Client: What is the target, and where does the binder sit?

Consultant: It is an archaeal protein of the DUF2203 family. The site is a mostly helical surface, bordered by a strand and loops, where hydrophobic and charged side chains mix.

Client: These are the sequences.

Target: MSSEEGRILSTSFGSSNQGENHLFTPQEATRMLPDVREKMKALIEKKKLLDAQKDEVERYNLIGLRTDGSIEKAKRLDFLAEDMMKTIRELEDLGLTVRDIDFGLVDFPAERYGEKVFLCWRYGEEEVGYWHRPEEGFGGRRALKNQLVSPYLVS

Starting binder: MDEVERLVERVVEMLEEEYGIELTEEFKEYLRRKFRAARVPIPEELAYTRGLAYLLSNWGKNGRRLFRWRRGGGRARARARARARAR

Here is the predicted structure of the unmutated complex.
């Protein structure tokens, strides 16, 4: 049985893969969501804190305040930022891309008819159910299930 | 050479090496504007942290492209930061 009849294809690497260039199927990406969701929740929450702390540190810089207190707050911002980047690295090590933290947007590299695409997931969605071309992004994403009414779609 | 511009160039180099990314000119110009707005120059020991916080704060906003990932870049950045700290 072939699942390639006009649908997003099963994972395959291009002929010039280097490093961690894994390509996902929709089913594989959806199975990762419990871990991905937990990490994205943490990033979204930490970014709210980062934004507030960044604004505070920025105000100190604008007025020229340099005390042990203002330096210590900048170090706390550093710890938060490094922690967030660690979580982003963990997500990137899974083979996906964090596109937008506030919006909770994540892309999984995939292939469709030999062309690179992204499977697209937003925090809060139950499954990875969309895809788009690299240049189209979230705004141009298409539902995988709409393609399932065609005989060429993979369910 | 402008002292703010030198500092921003150093921050950009550190971010790109640490995280395996290539920052866009648009984001570099944003950093220059933020660093120039300070009434007192941003101290070097705080500059990297501020650059990183601006990157994270603006991640994905308004459809702007702040950077591109280098191929294999995520792993390379950990080694670069470790070297910088050791020296």
């Amino acid at each position: 049985m072939s699942s390639e009849e006009g649908r997003i294809l099963s994972t395959s690497f291009g002929s010039s893969n280097q490093g961690e260039n894994h390509l996902f199927t929709p089913q594989e990406a959806t199975r990762m969501l419990p871990d991905v969701r937990e990490k994205m929740k943490a990033l979204i929450e930490k970014k709210k804190l980062l934004d507030a702390q960044k604004d505070e540190v920025e105000r100190y810089n604008l007025i020229g305040l340099r005390t042990d207190g203002s330096i210590e707050k900048a170090k706390r911002l550093d710890f938060l930022a490094e922690d967030m980047m660690k979580t982003i690295r963990e997500l990137e090590d899974l083979g996906l891309t964090v596109r937008d933290i506030d919006f909770g947007l994540v892309d999984f590299p995939a292939e469709r008819y030999g062309e690179k695409v992204f499977l697209c997931w937003r925090y809060g969605e139950e499954e990875v159910g969309y895809w788009h071309r690299p240049e189209e992004g979230f705004g141009g994403r298409r539902a995988l299930k709409n393609q399932l009414v065609s005989p060429y779609l993979v369910s | 050479m402008d002292e703010v511009e030198r500092l921003v160039e150093r921050v950009v180099e550190m971010l790109e090496e640490e995280y395996g990314i290539e920052l866009t000119e648009e984001f570099k110009e944003y950093l220059r504007r933020k660093f120039r707005a300070a009434r007192v120059p941003i101290p070097e020991e705080l500059a990297y942290t501020r650059g990183l916080a601006y990157l994270l704060s603006n991640w994905g906003k308004n459809g702007r492209r702040l950077f591109r990932w280098r191929r294999g870049g995520g792993r390379a950045r950990a080694r670069a930061r470790a070297r910088a700290r050791a020296r």

Consultant: All structures and binding effects here are computed, and none has been tested experimentally. Each trial is compared with the parent, the best design so far.

Client: What do S57D and R81H do together?

Consultant: Predicted binding is about the same. Binder Ser57 hydrogen-bonds to target Asp51 and Lys47. In a shifted pose, Asp57 forms salt bridges with target Lys47 and Lys54 but sits near the negative Asp51, so attraction and repulsion may cancel. Binder position 81 makes no steady contact either way.

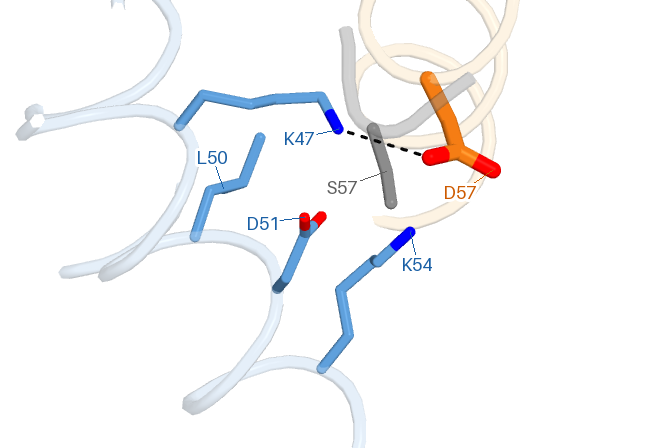
S57D beside target Lys47, Asp51 and Lys54, with the old side chain gray, the new one orange and target residues blue. Throughout, dashed lines are the polar contacts of just the one model drawn; only those that persist from model to model count as bonds in the text.

Client: And G74D with R75E?

Consultant: The prediction hardly moves. Both lie in the binder's fourth helix, where Gly74 has no steady contact and Arg75 only grazes target Asp93. Neither new acid engages the target, which probably explains the indifference.

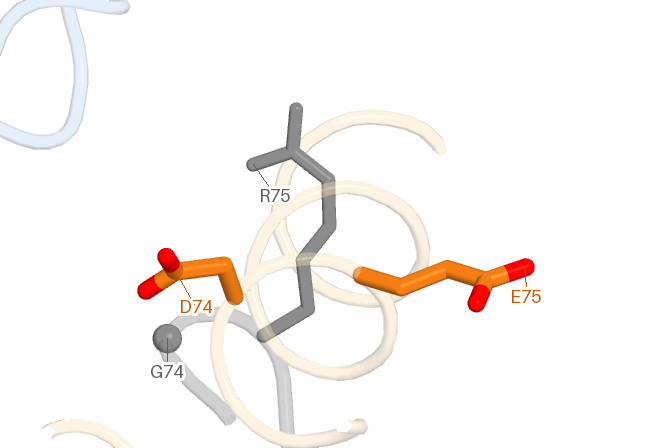
G74D and R75E, with no target residue close enough to be drawn.

Client: What about L56R, in the third helix?

Consultant: It is predicted to bind much more weakly. Binder Leu56 nestles among target Leu50, Ala81, Met84 and Met85, whereas the arginine variant has no reliable docked arrangement. Burying a long, charged side chain in that hydrophobic patch is probably too costly.

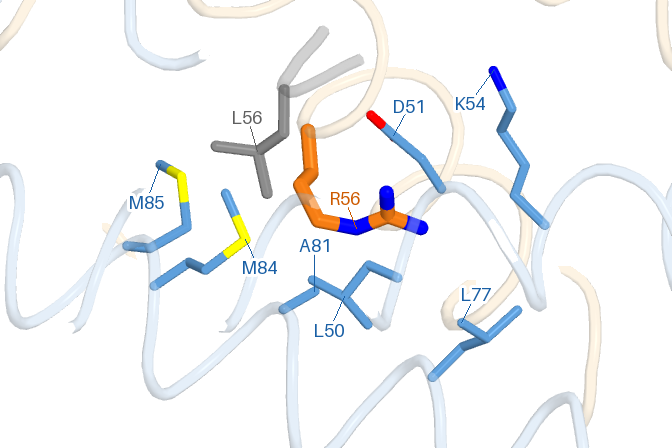
L56R with target Leu50, Ala81, Met84 and Met85.

Client: How do Y19F and K61P fare?

Consultant: This pair is predicted to bind much more tightly and becomes the parent. In the first helix, binder Tyr19 lies against target Met85 and Arg89; Phe19, lacking the hydroxyl, meets Met85 and Glu82. In a binder loop, Pro61 brushes target Asp100 and removes Lys61's positive charge from beside target Lys47. The pose shifts, and binder Tyr48 gains a hydrogen bond to target Glu82. Better packing and less repulsion are both plausible, but neither mutation can be credited alone.

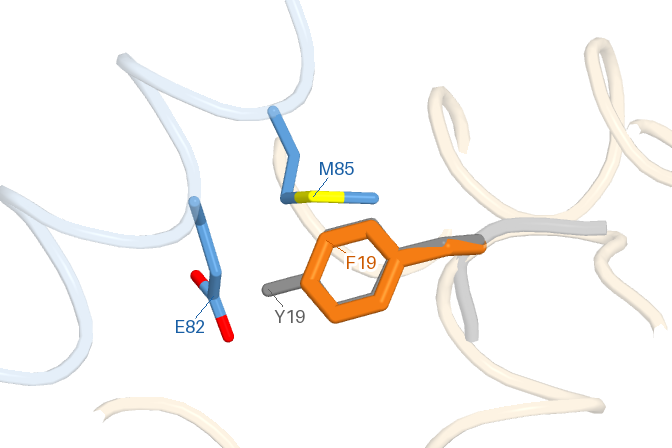
Y19F with target Glu82 and Met85.

Client: What happens with W69F?

Consultant: The variant is predicted to bind more weakly. From the binder's second strand, Trp69 covers target Met85, Ile88 and Arg89 and hydrogen-bonds to Glu92. Phe69 touches only Met85 and Glu92 and has no ring NH to donate. Binder Tyr48 and Thr49 also lose hydrogen bonds. Tryptophan's breadth and its donor both seem useful.

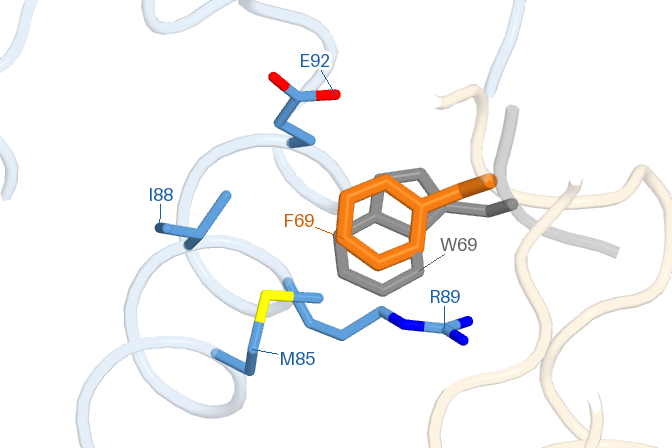
W69F with target Met85, Ile88, Arg89 and Glu92.

Client: And if the parent takes F19L?

Consultant: Predicted binding is much weaker. Binder Leu19 keeps target Met85 but loses Glu82, the pose shifts, and binder Tyr48 lets go of target Asp78 and Glu82. Hydrophobicity alone appears insufficient here; the flat ring may help seat the binder.

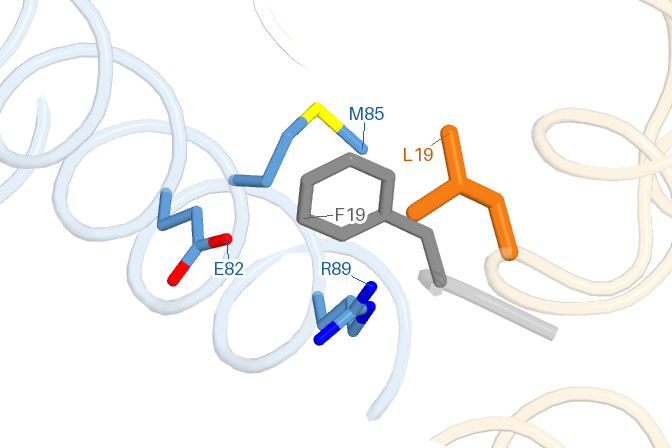
F19L with target Glu82, Met85 and Arg89.

Client: What does W59E do?

Consultant: It is predicted to bind about as tightly as the parent. Binder Trp59, in a loop, rests on target Ile88, Val98, Asp100 and Ile101 and hydrogen-bonds to the Val98 backbone. Glu59 holds no steady contact, and the pose shifts. The contacts don't explain why losing so much costs so little.

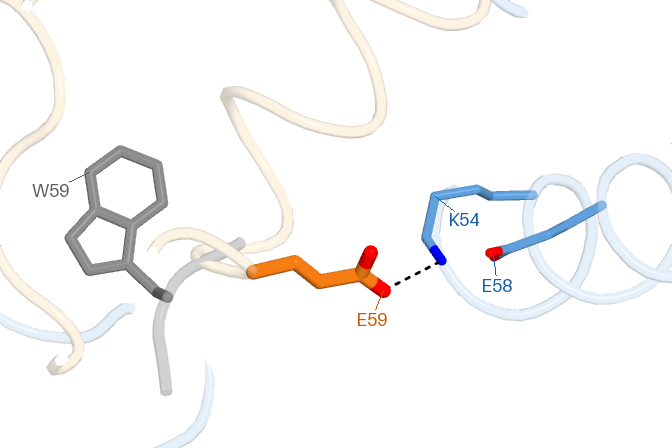
W59E with target Lys54 and Glu58.

Client: How about T49V?

Consultant: That one is predicted to bind more weakly. Binder Thr49, in the third helix, lies against target Ala74, Leu77 and Asp78 and hydrogen-bonds to Asp78. Valine has a similar shape but no hydroxyl, and it settles against Asp78 and Glu82 in a shifted pose. The missing hydrogen bond is a likely cause, despite a new salt bridge from binder Glu18 to target Arg89.

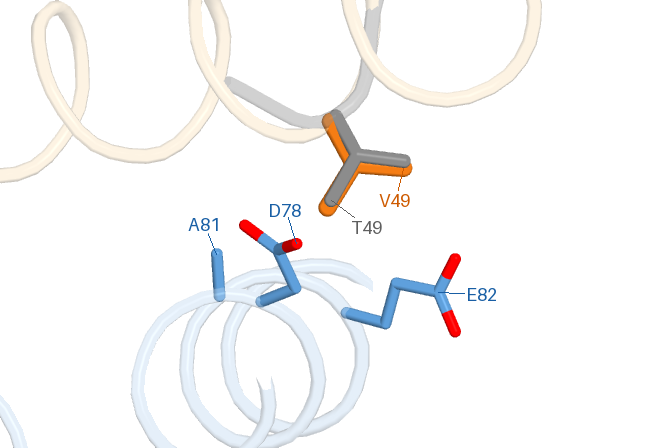
T49V with target Asp78, Ala81 and Glu82.

Client: What is the outcome of L56V?

Consultant: Predicted binding is essentially unchanged. Binder Val56 reaches the same target residues as leucine: Leu50, Ala81, Met84 and Met85. Set beside the arginine result, this suggests the patch needs nonpolar character but allows some latitude in size.

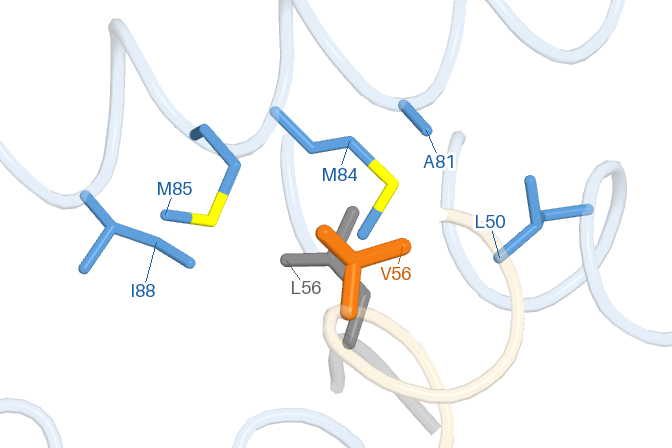
L56V with target Leu50, Ala81, Met84 and Met85.

Client: And L46W?

Consultant: The design is predicted to bind much more weakly. Binder Leu46, early in the third helix, just skims target Ile71 and Ala74. Trp46 presses against both, but binder Thr49 loses target Ala74 and binder Tyr48 loses its hydrogen bond to target Glu82. The bulky ring may disturb how the helix sits, so more local contact need not help.

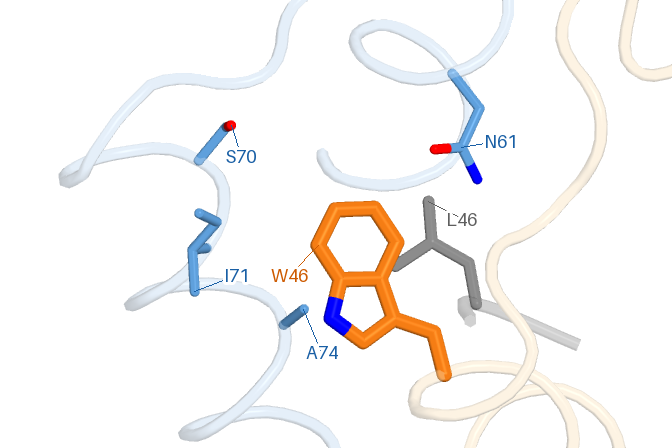
L46W with target Asn61, Ile71 and Ala74.

Client: What comes of I42T with N62H?

Consultant: There is little predicted difference. The binder's loop residues Ile42 and Asn62 only brush target Asn61 and Asp100, respectively, and neither replacement keeps a steady contact. Those glancing touches probably contribute little.

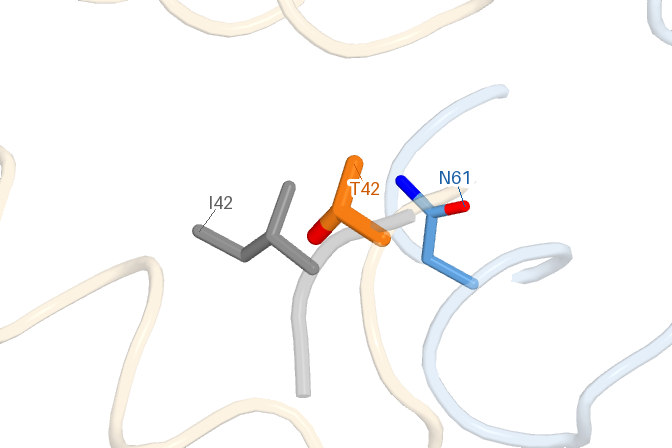
I42T with target Asn61.

Client: What about R50L?

Consultant: It is predicted to bind more tightly, so Leu50 is carried forward. Binder Arg50, in the third helix, lies against target Glu58 without a salt bridge. Leucine instead meets target Val57 and Leu62, and the shifted pose adds a backbone hydrogen bond between binder Arg39 and target Leu62. A nonpolar side chain seems the better match for those hydrophobic neighbors.

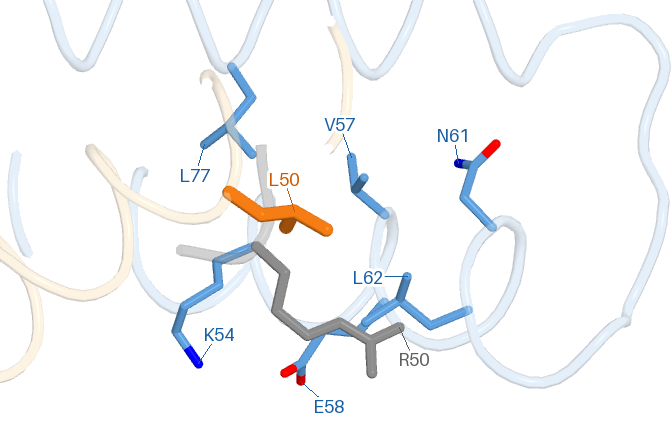
R50L with target Val57, Glu58 and Leu62.

Client: How does F67M compare with that parent?

Consultant: Tighter binding is predicted, making this the new parent. Binder Phe67, in the second strand, has no steady target contact, and Met67 only grazes target Met85. The pose shifts, bringing binder Pro43, Trp59 and Arg65 against target Arg66, Val98 and Thr97, respectively, while binder Arg39 loses its backbone hydrogen bond. The benefit may be indirect, since methionine's own contact hardly explains it.

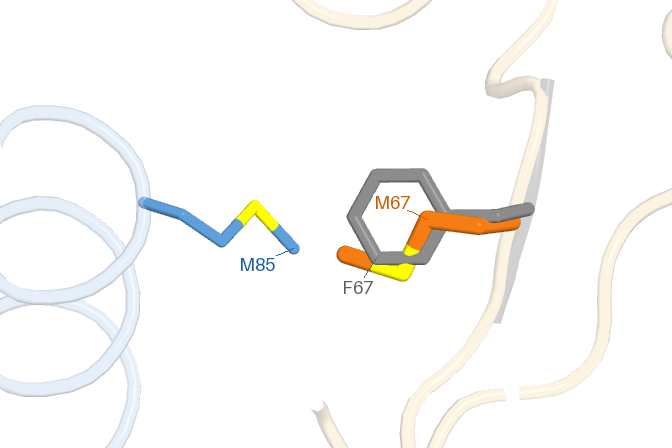
F67M with target Met85.

Client: And I42V?

Consultant: Predicted binding stays level. Binder Ile42 has no steady contact in this parent, while Val42 touches target Asn61. Binder Leu50 also gains that asparagine, but binder Val40 loses target Gly64. It looks like an even trade at the interface's edge.

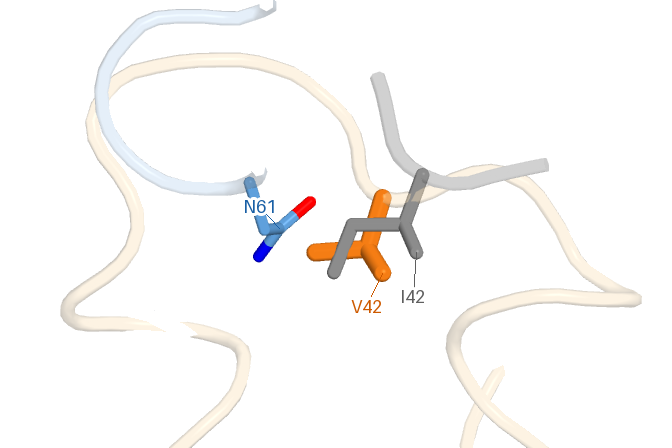
I42V with target Asn61.

Client: What do T49Y and Y54V do together?

Consultant: They yield a design predicted to bind much more weakly. Binder Tyr49 touches target Ala74 and Asp78 but gives up threonine's contact with Leu77 and hydrogen bond to Asp78. Binder Tyr54 lies along target Lys54 and Glu58 and hydrogen-bonds to Glu58, whereas Val54 scarcely reaches either. Losing two polar anchors could explain the drop, though their shares cannot be separated.

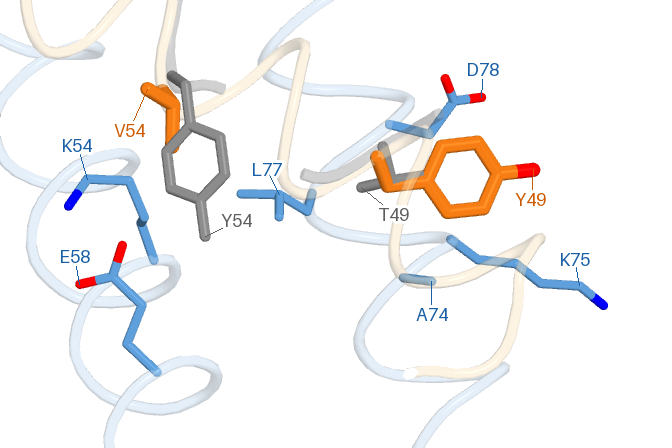
T49Y and Y54V with target Lys54, Glu58, Ala74, Leu77 and Asp78.

Client: Which design is best overall?

Consultant: The one carrying Y19F, R50L, K61P and F67M. It has a confidently modeled interface and is predicted to bind much more tightly than the starting binder.

Final binder: MDEVERLVERVVEMLEEEFGIELTEEFKEYLRRKFRAARVPIPEELAYTLGLAYLLSNWGPNGRRLMRWRRGGGRARARARARARAR

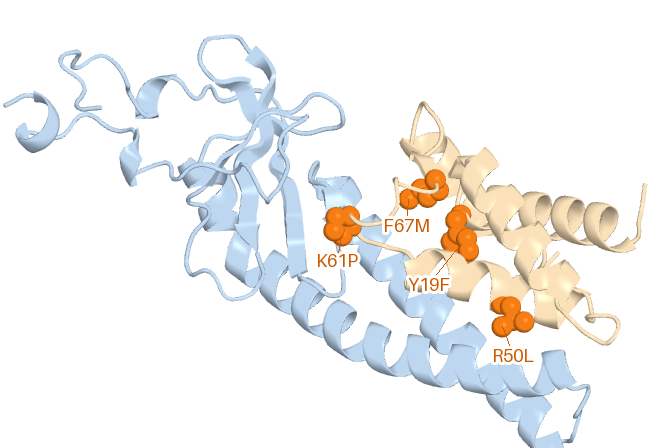
The final complex, with the target pale blue, the binder pale orange and side chains that differ from the start as orange spheres.

Client: So what does this target want from a binder?

Consultant: The predictions favor a helix that pairs nonpolar packing with well-placed hydrogen bonds. On the binder, that means leucine or valine at 56 for the patch around target Leu50 and Met84, leucine at 50 near target Val57, and threonine at 49 for target Asp78. Binder Tyr54, bonded to target Glu58, looks worth keeping, though it is never changed alone.

Beyond that helix, they favor aromatic rings around target Met85: binder Phe19, and binder Trp69, which also donates a hydrogen bond to target Glu92. Binder Met67 appears to help indirectly, and Pro61 is supported only alongside Phe19. Binder positions 42, 59, 62, 74, 75 and 81 tolerate the changes tried, as does aspartate at 57.

The predictions argue against arginine at binder position 56, tryptophan's bulk at 46, smaller side chains at 19 or 69, and losing the hydrogen bond from 49 to target Asp78.